# Nanobody interface with the cell shape protein CcmA

An arginine stands out on one face of CcmA, its long, charged side chain rising from a β-strand beside a patch of alanines and valines. The target is cell shape determination protein CcmA from unclassified Elusimicrobiota, and the binder is a nanobody (VHH). Every structure and binding effect described here is inferred by computation, not observed in an experiment.

Target sequence: MFGSAPRGDSREGMTLIGEEAFFHGTLSVKGSLRVEGTFEGDISDAVEIEVGVKGRILGNVAAETVVVAGEIVGNVVAAHALELLSGAKLVGDVRAPKLRIDEGASFDGSCAMGSGEDKPRRRRGKTDVETERPQAEPIS

Starting nanobody: QLQLVESGGGLVQAGGSLRLSCTASGSALMMGWFRQGPGKEREFVAVILSSGGRPYYVDSVKGRFTISRDNAKNTLYLQMNSLKSEDTAVYYCAAFQLAPHLTEYWGKGTRVTVSS

The two are predicted to dock like this:
């Protein structure tokens, strides 16, 4: 059997940050990224990012699709979809055409994108009370 | 503070084509097009990351509309082919930045009217 396997097919590259790894910096990935360790910083250009159950991303993420079983603390832009699996935690703001939050996942932040805000955002207290009315910029 | 200016709207017959442009005063992580038809809520049309990649489209325009960017000019395009009367809407350009907070910027819109 002779090198006919190729290829090919895996069309997208795969990058893995393993469970014991800790990375800090900026990562640009043109394919799939699986994070099972800790990444601190920004990730861009990815096609798909999967954050494993023990994985953590601390920082901002831009990708086509993001699937989270572990934790993200930061802002996420997903051009296609974001999915929070059971047990996942996201703290930060999100923009994605599709957002799915499984039972047992936790999302603390804001999300809204063009399809209206009929998304069932978890209302965190209506503390935003017409901020435009009172406001004053908080000067310390 | 990012400013967005759309152009290219107009009156076109069903089956025809138009190309919309949106010039931004700076860069953003993601940009897209939204539209609001008469009596309807604003809806998503297409989006693309600033770094490139595959755009995402609402199902009703797939195969007919193409979003693209010219990063040297900070300009987003929407090529609209095979237009239908239900494509009649004001089309808005939007841009999204992530830091320090996720912020949206919107243009004032350009009107597209598709007549039979």

Numbering runs sequentially along each chain, without an antibody scheme. In the starting model that arginine, Arg95, meets the binder's Phe96, Leu102 and Glu104. Binder Met30, Val47 and Leu49 cover the patch formed by target Ala63, Val77 and Ala79. Each mutant is built from and compared with the incumbent, the best design so far.

## The His80 loop and the alanine patch

Substituting binder tyrosine 56 to serine is predicted to boost binding greatly, and this mutant becomes the incumbent. Tyrosine rests against target His80 and Pro97. Serine gives up Pro97, keeps His80 and forms a hydrogen bond with the backbone of Ala79. Its small side chain probably fits closer to the loop than the ring can.

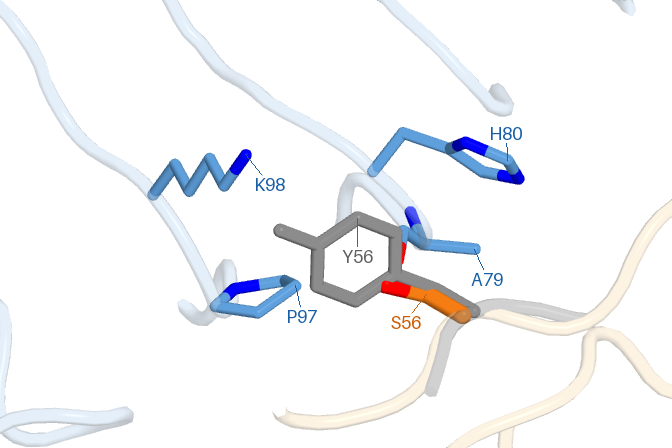
Tyrosine 56 (gray) to serine (orange), with target Ala79, His80, Pro97 and Lys98 in blue. These views use one predicted model apiece and draw its polar contacts as dashes; some don't hold up in repeat predictions, and the text doesn't count them.

The leucine 49 to histidine mutant ranks far lower and is dropped. Leucine sits against target Ala63 and Ala79, whereas the mutant cannot be placed reliably on the target. A polar ring is plausibly a poor partner for alanine methyl groups.

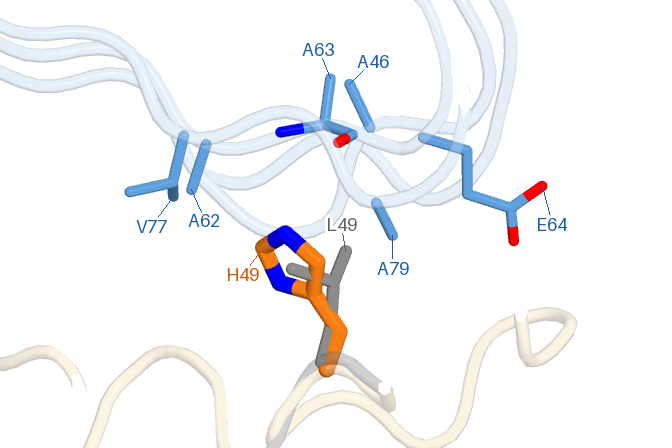
Leucine 49 to histidine, overlaid on the earlier design's pose near target Ala63, Glu64 and Ala79.

Changing proline 55 to glutamine is predicted to diminish binding sharply, so proline stays. It only grazes target His80, which does not explain why the mutant lacks a dependable pose. Proline restricts the backbone and may hold neighboring binder residues in position.

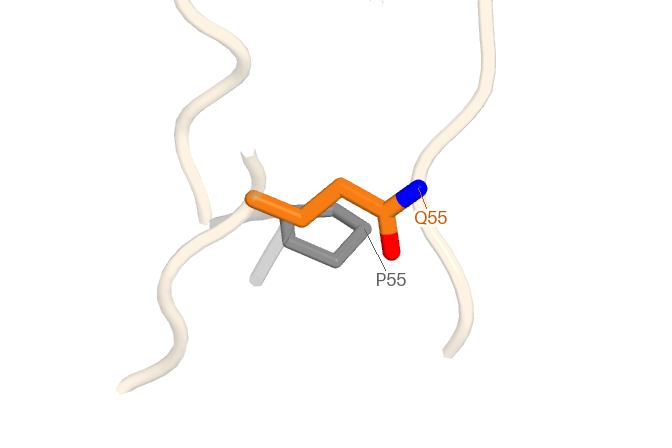
Proline 55 to glutamine, with no target residue near enough to be drawn.

With methionine 30 changed to lysine, the design ranks far lower, and the incumbent stands. Methionine lies across target Val77, Ala79, Arg95 and Met113, while the lysine mutant yields no trustworthy complex. Lysine would bring a positive charge onto a largely nonpolar surface beside an arginine, a likely source of the penalty.

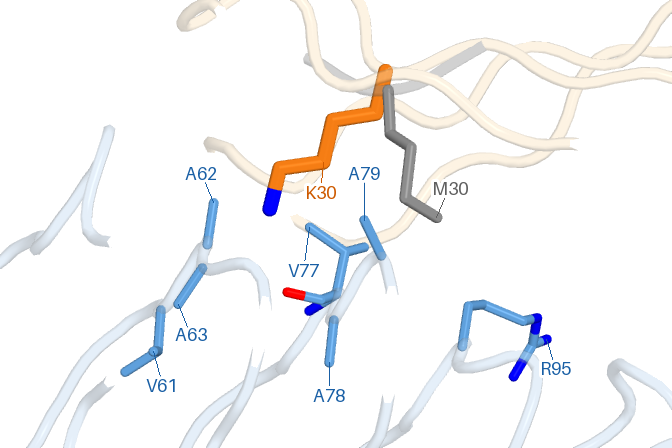
Methionine 30 to lysine, overlaid on the earlier design's pose near target Val77, Ala79 and Arg95.

The serine 56 to glutamate mutant is predicted to bind more weakly and is not kept. Glutamate still touches target His80 and adds a salt bridge to target Lys98, but the hydrogen bond to Ala79 disappears. Elsewhere, binder Phe96 and Glu104 lose their packing against target Met113 and Arg95, respectively. The new charge pair apparently fails to cover these losses.

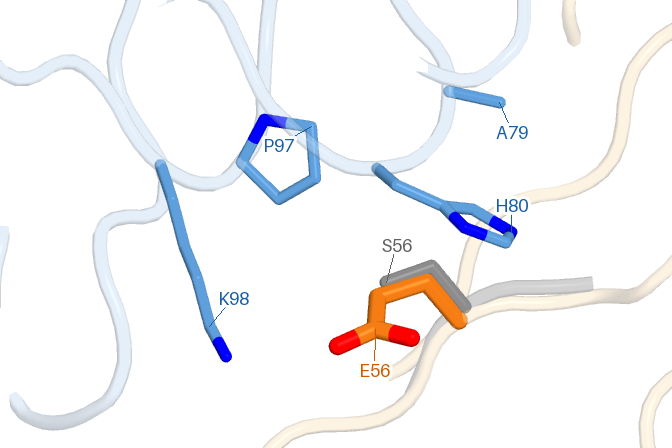
Serine 56 to glutamate, with target Ala79, His80, Pro97 and Lys98.

Substituting leucine 29 to histidine gives a design that ranks higher and takes over as the incumbent. Leucine brushes target Ala62 and Val77, and histidine only brushes Val77, so the direct contacts do not explain the gain. Binder Leu98 picks up target Val76, which may reflect a small adjustment nearby.

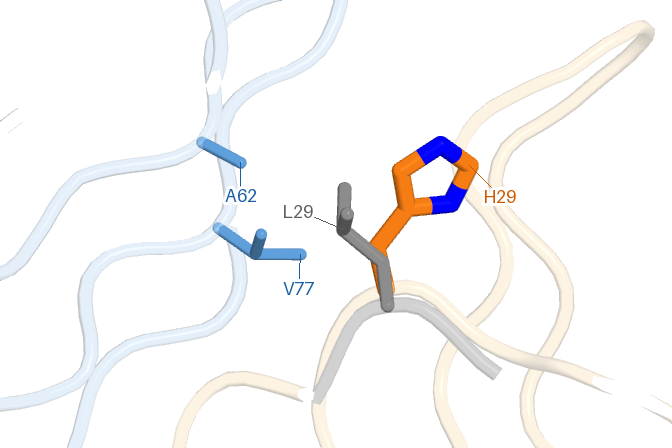
Leucine 29 to histidine, with target Ala62 and Val77.

## The charged residues Arg95 and Asp45

Changing binder glutamate 104 to lysine is predicted to weaken binding greatly, and the substitution is discarded. Glutamate lies against target Arg95 and forms a salt bridge with it. Lysine puts a positive charge near that arginine, presumably turning attraction into repulsion.

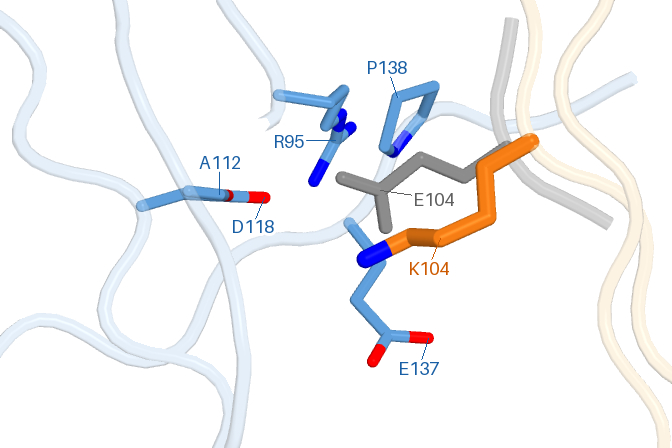
Glutamate 104 to lysine, with target residues including Arg95 and Ala112.

The glutamate 104 to aspartate mutant ranks about level with the incumbent, which stays. Aspartate preserves both the packing and the salt bridge with target Arg95. The negative charge seems to matter more than the length of the side chain carrying it.

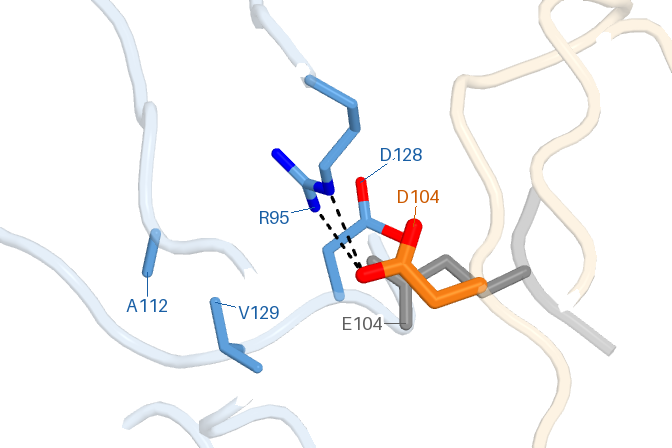
Glutamate 104 to aspartate, with target Arg95, Ala112, Asp128 and Val129.

Predicted binding is essentially unchanged by serine 51 to lysine, so serine is retained. Lysine keeps contact with target Asp45 but loses serine's hydrogen bond, and no salt bridge replaces it. That bond may contribute little, as is common where water can compete for polar groups.

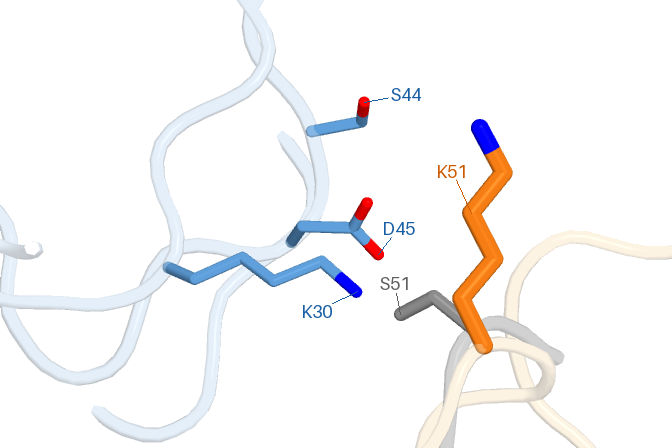
Serine 51 to lysine, with target Lys30, Ser44 and Asp45.

## The strands and their bordering loops

The binder's leucine 98 to tyrosine mutant ranks lower and is set aside. Leucine fits against target Asn60, Ala62, Asn75, Val76 and Val77. Tyrosine retains the backbone hydrogen bond to Asn75 but trades packing with Asn75 and Val76 for Asp42 and Val61. The larger ring appears to fit leucine's niche less well, despite reaching new partners.

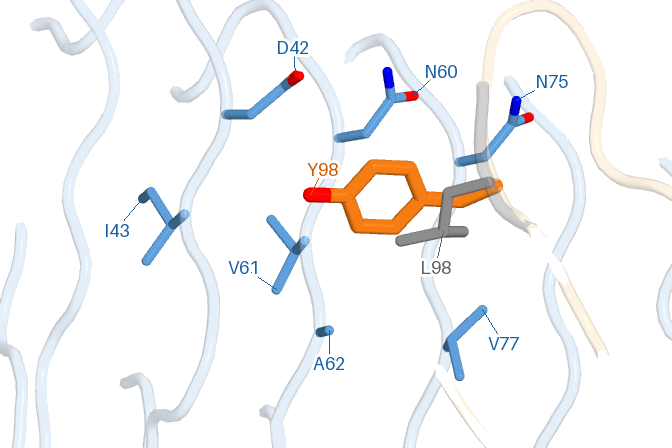
Leucine 98 to tyrosine, with the old binder overlaid on the new pose near target Asp42, Asn60, Asn75 and Val77.

Substituting serine 56 to asparagine is predicted to diminish binding greatly, and serine remains. Both residues touch target His80 and hydrogen-bond to the Ala79 backbone, so the contacts leave the drop unexplained. The bond alone is evidently insufficient, and serine's compact shape may let it form with less strain.

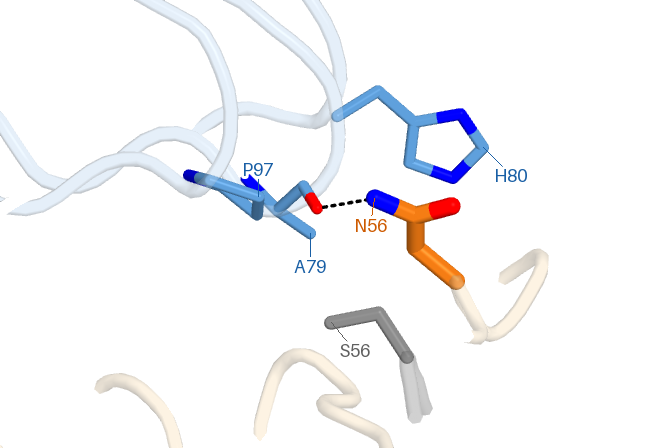
Serine 56 to asparagine, with target Ala79, His80 and Pro97.

With phenylalanine 96 changed to glutamate, the design is predicted to bind more weakly and is not carried forward. Glutamate stays against target Arg95 and adds a salt bridge. Meanwhile, binder Val47 gains target Met113, and binder Glu104 loses its packing against Arg95. An aromatic ring may serve this arginine better than another acid, since Glu104 already offers a countercharge.

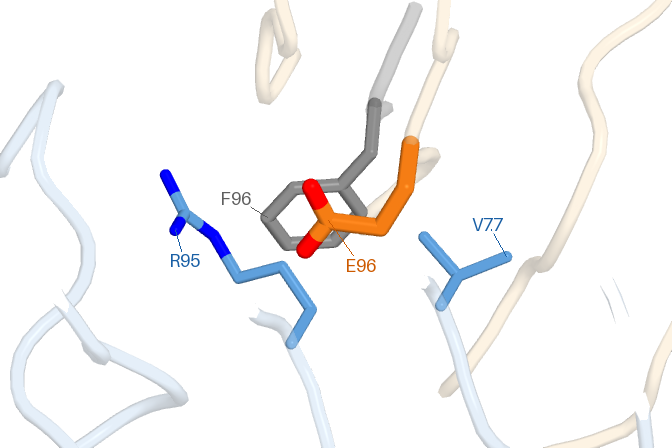
Phenylalanine 96 to glutamate, with target Val77 and Arg95.

The alanine 99 to glycine mutant is predicted to bind more tightly and becomes the incumbent. Alanine makes only glancing contact with target Asn60, whereas glycine forms a backbone hydrogen bond to it, although binder Leu98 loses target Val76. Removing the methyl group probably frees the backbone to approach or turn toward Asn60.

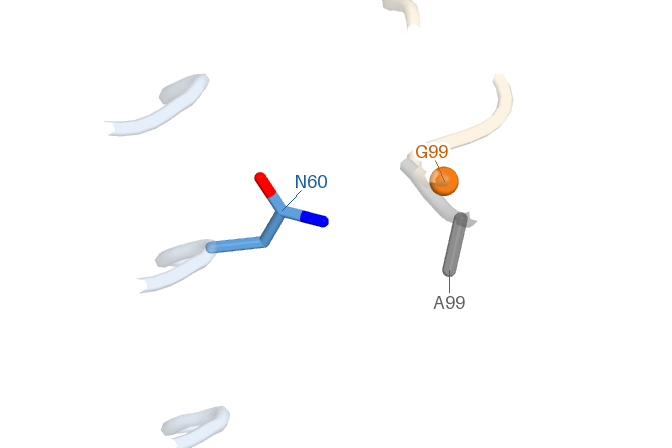
Alanine 99 to glycine, with target Asn60.

On this new background, glutamate 104 to aspartate leaves the ranking about the same, and glutamate is kept. Here glutamate makes just the salt bridge with target Arg95. Aspartate makes it too and also packs against the arginine, with no evident benefit.

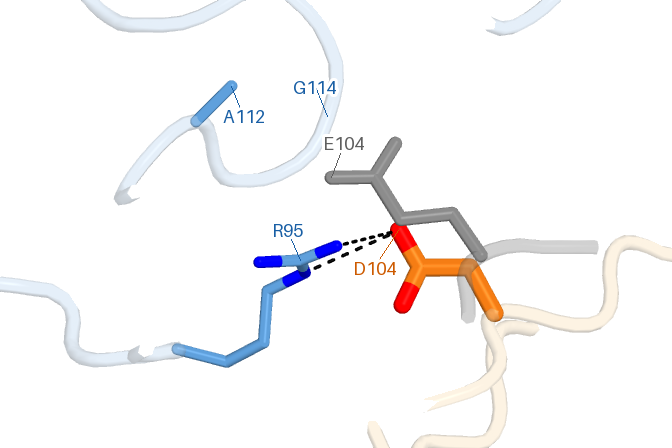
Glutamate 104 to aspartate, with target Arg95, Ala112 and Gly114.

## The surface around Ala62 and Val77

Binder leucine 49 to histidine, now made in the current incumbent, ranks far lower and is rejected. Leucine at this stage contacts target Ala63, Glu64 and Ala79, and the mutant again has no reliable docking arrangement. The repeat suggests a local mismatch that the substitutions at positions 29 and 99 cannot offset.

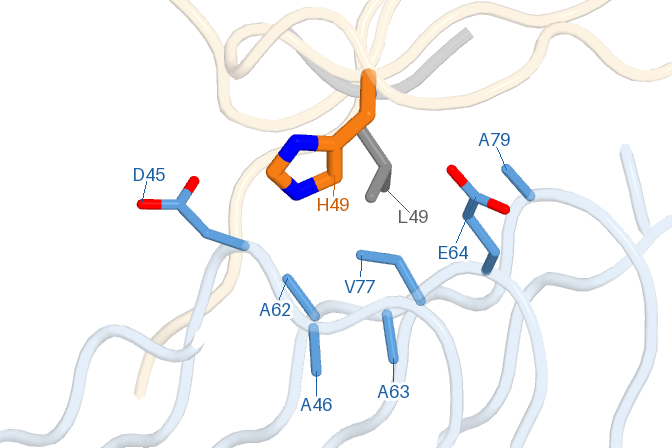
Leucine 49 to histidine, overlaid on the earlier design's pose near target Ala62, Ala63, Glu64 and Ala79.

Changing leucine 98 to aspartate is predicted to diminish binding severely, so leucine stays. It covers target Asn60, Ala62, Asn75 and Val77, while the mutant's placement is uncertain. A short, charged side chain would probably cover less of this uncharged surface and be costly to strip of water.

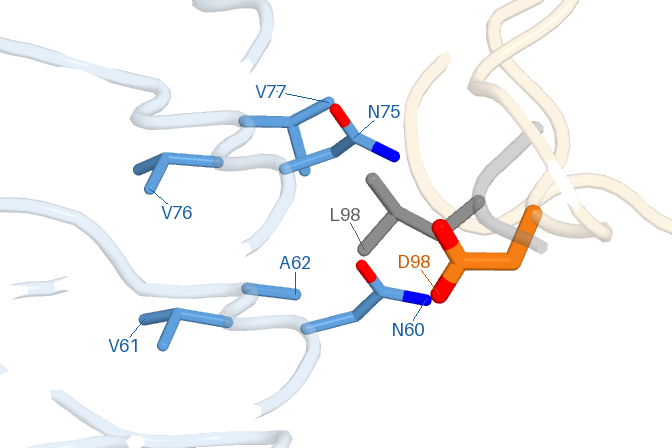
Leucine 98 to aspartate, overlaid on the earlier design's pose near target Asn60, Ala62, Asn75 and Val77.

The histidine 29 to arginine mutant ranks far lower and does not displace the incumbent. Where histidine skims target Val77, arginine lies against Ala62 and forms a salt bridge with Asp45. Binder Pro100 also gains a backbone hydrogen bond to target Asn75, while binder Leu98 loses target Ala62. Arginine may crowd Leu98, but the contacts alone do not account for so large a drop.

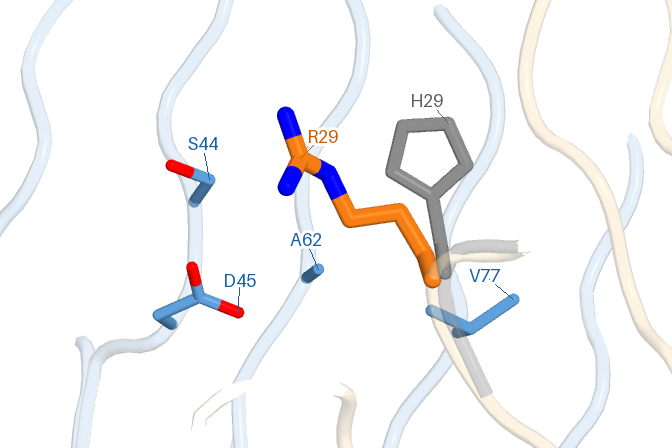
Histidine 29 to arginine, with target Ser44, Asp45, Ala62 and Val77.

## The whole interface

The best design overall combines tyrosine 56 to serine, leucine 29 to histidine and alanine 99 to glycine. It ranks far higher than the start, and its interface is predicted with confidence.

Final nanobody: QLQLVESGGGLVQAGGSLRLSCTASGSAHMMGWFRQGPGKEREFVAVILSSGGRPSYVDSVKGRFTISRDNAKNTLYLQMNSLKSEDTAVYYCAAFQLGPHLTEYWGKGTRVTVSS

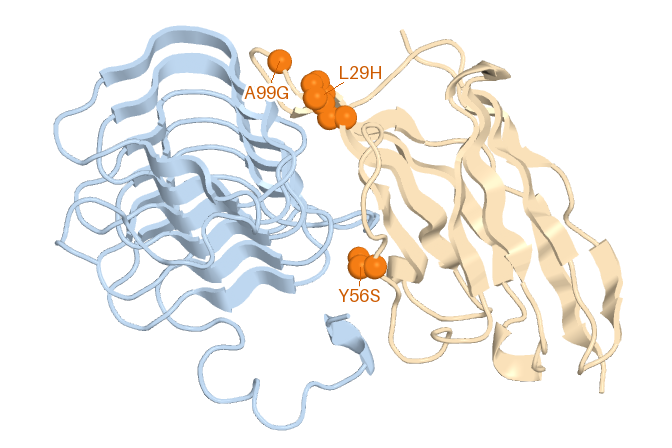
The final complex, with the target pale blue, the binder pale orange and the side chains that differ from the start as orange spheres.

The predictions favor a hydrophobic center, with binder Met30, Leu49 and Leu98 covering the target's Ala62, Ala63, Val77 and Ala79. Binder Phe34, Phe44, Val47 and Leu102 extend the packing, though no mutant tests them. Target Arg95 is best served by phenylalanine at binder position 96 and either acidic residue at 104.

Around that center, the predictions favor small residues that allow hydrogen bonds involving the backbone: Ser56 toward target Ala79 and Gly99 toward target Asn60. They also prefer proline at 55 and histidine at 29, while 51 accepts serine or lysine. The substitutions to avoid are polar or charged ones in the hydrophobic center, a positive charge beside Arg95, and bulkier side chains at 56 or 98. An added salt bridge is no guarantee of tighter predicted binding, since the mutants that gain one at 29, 56 or 96 all rank lower.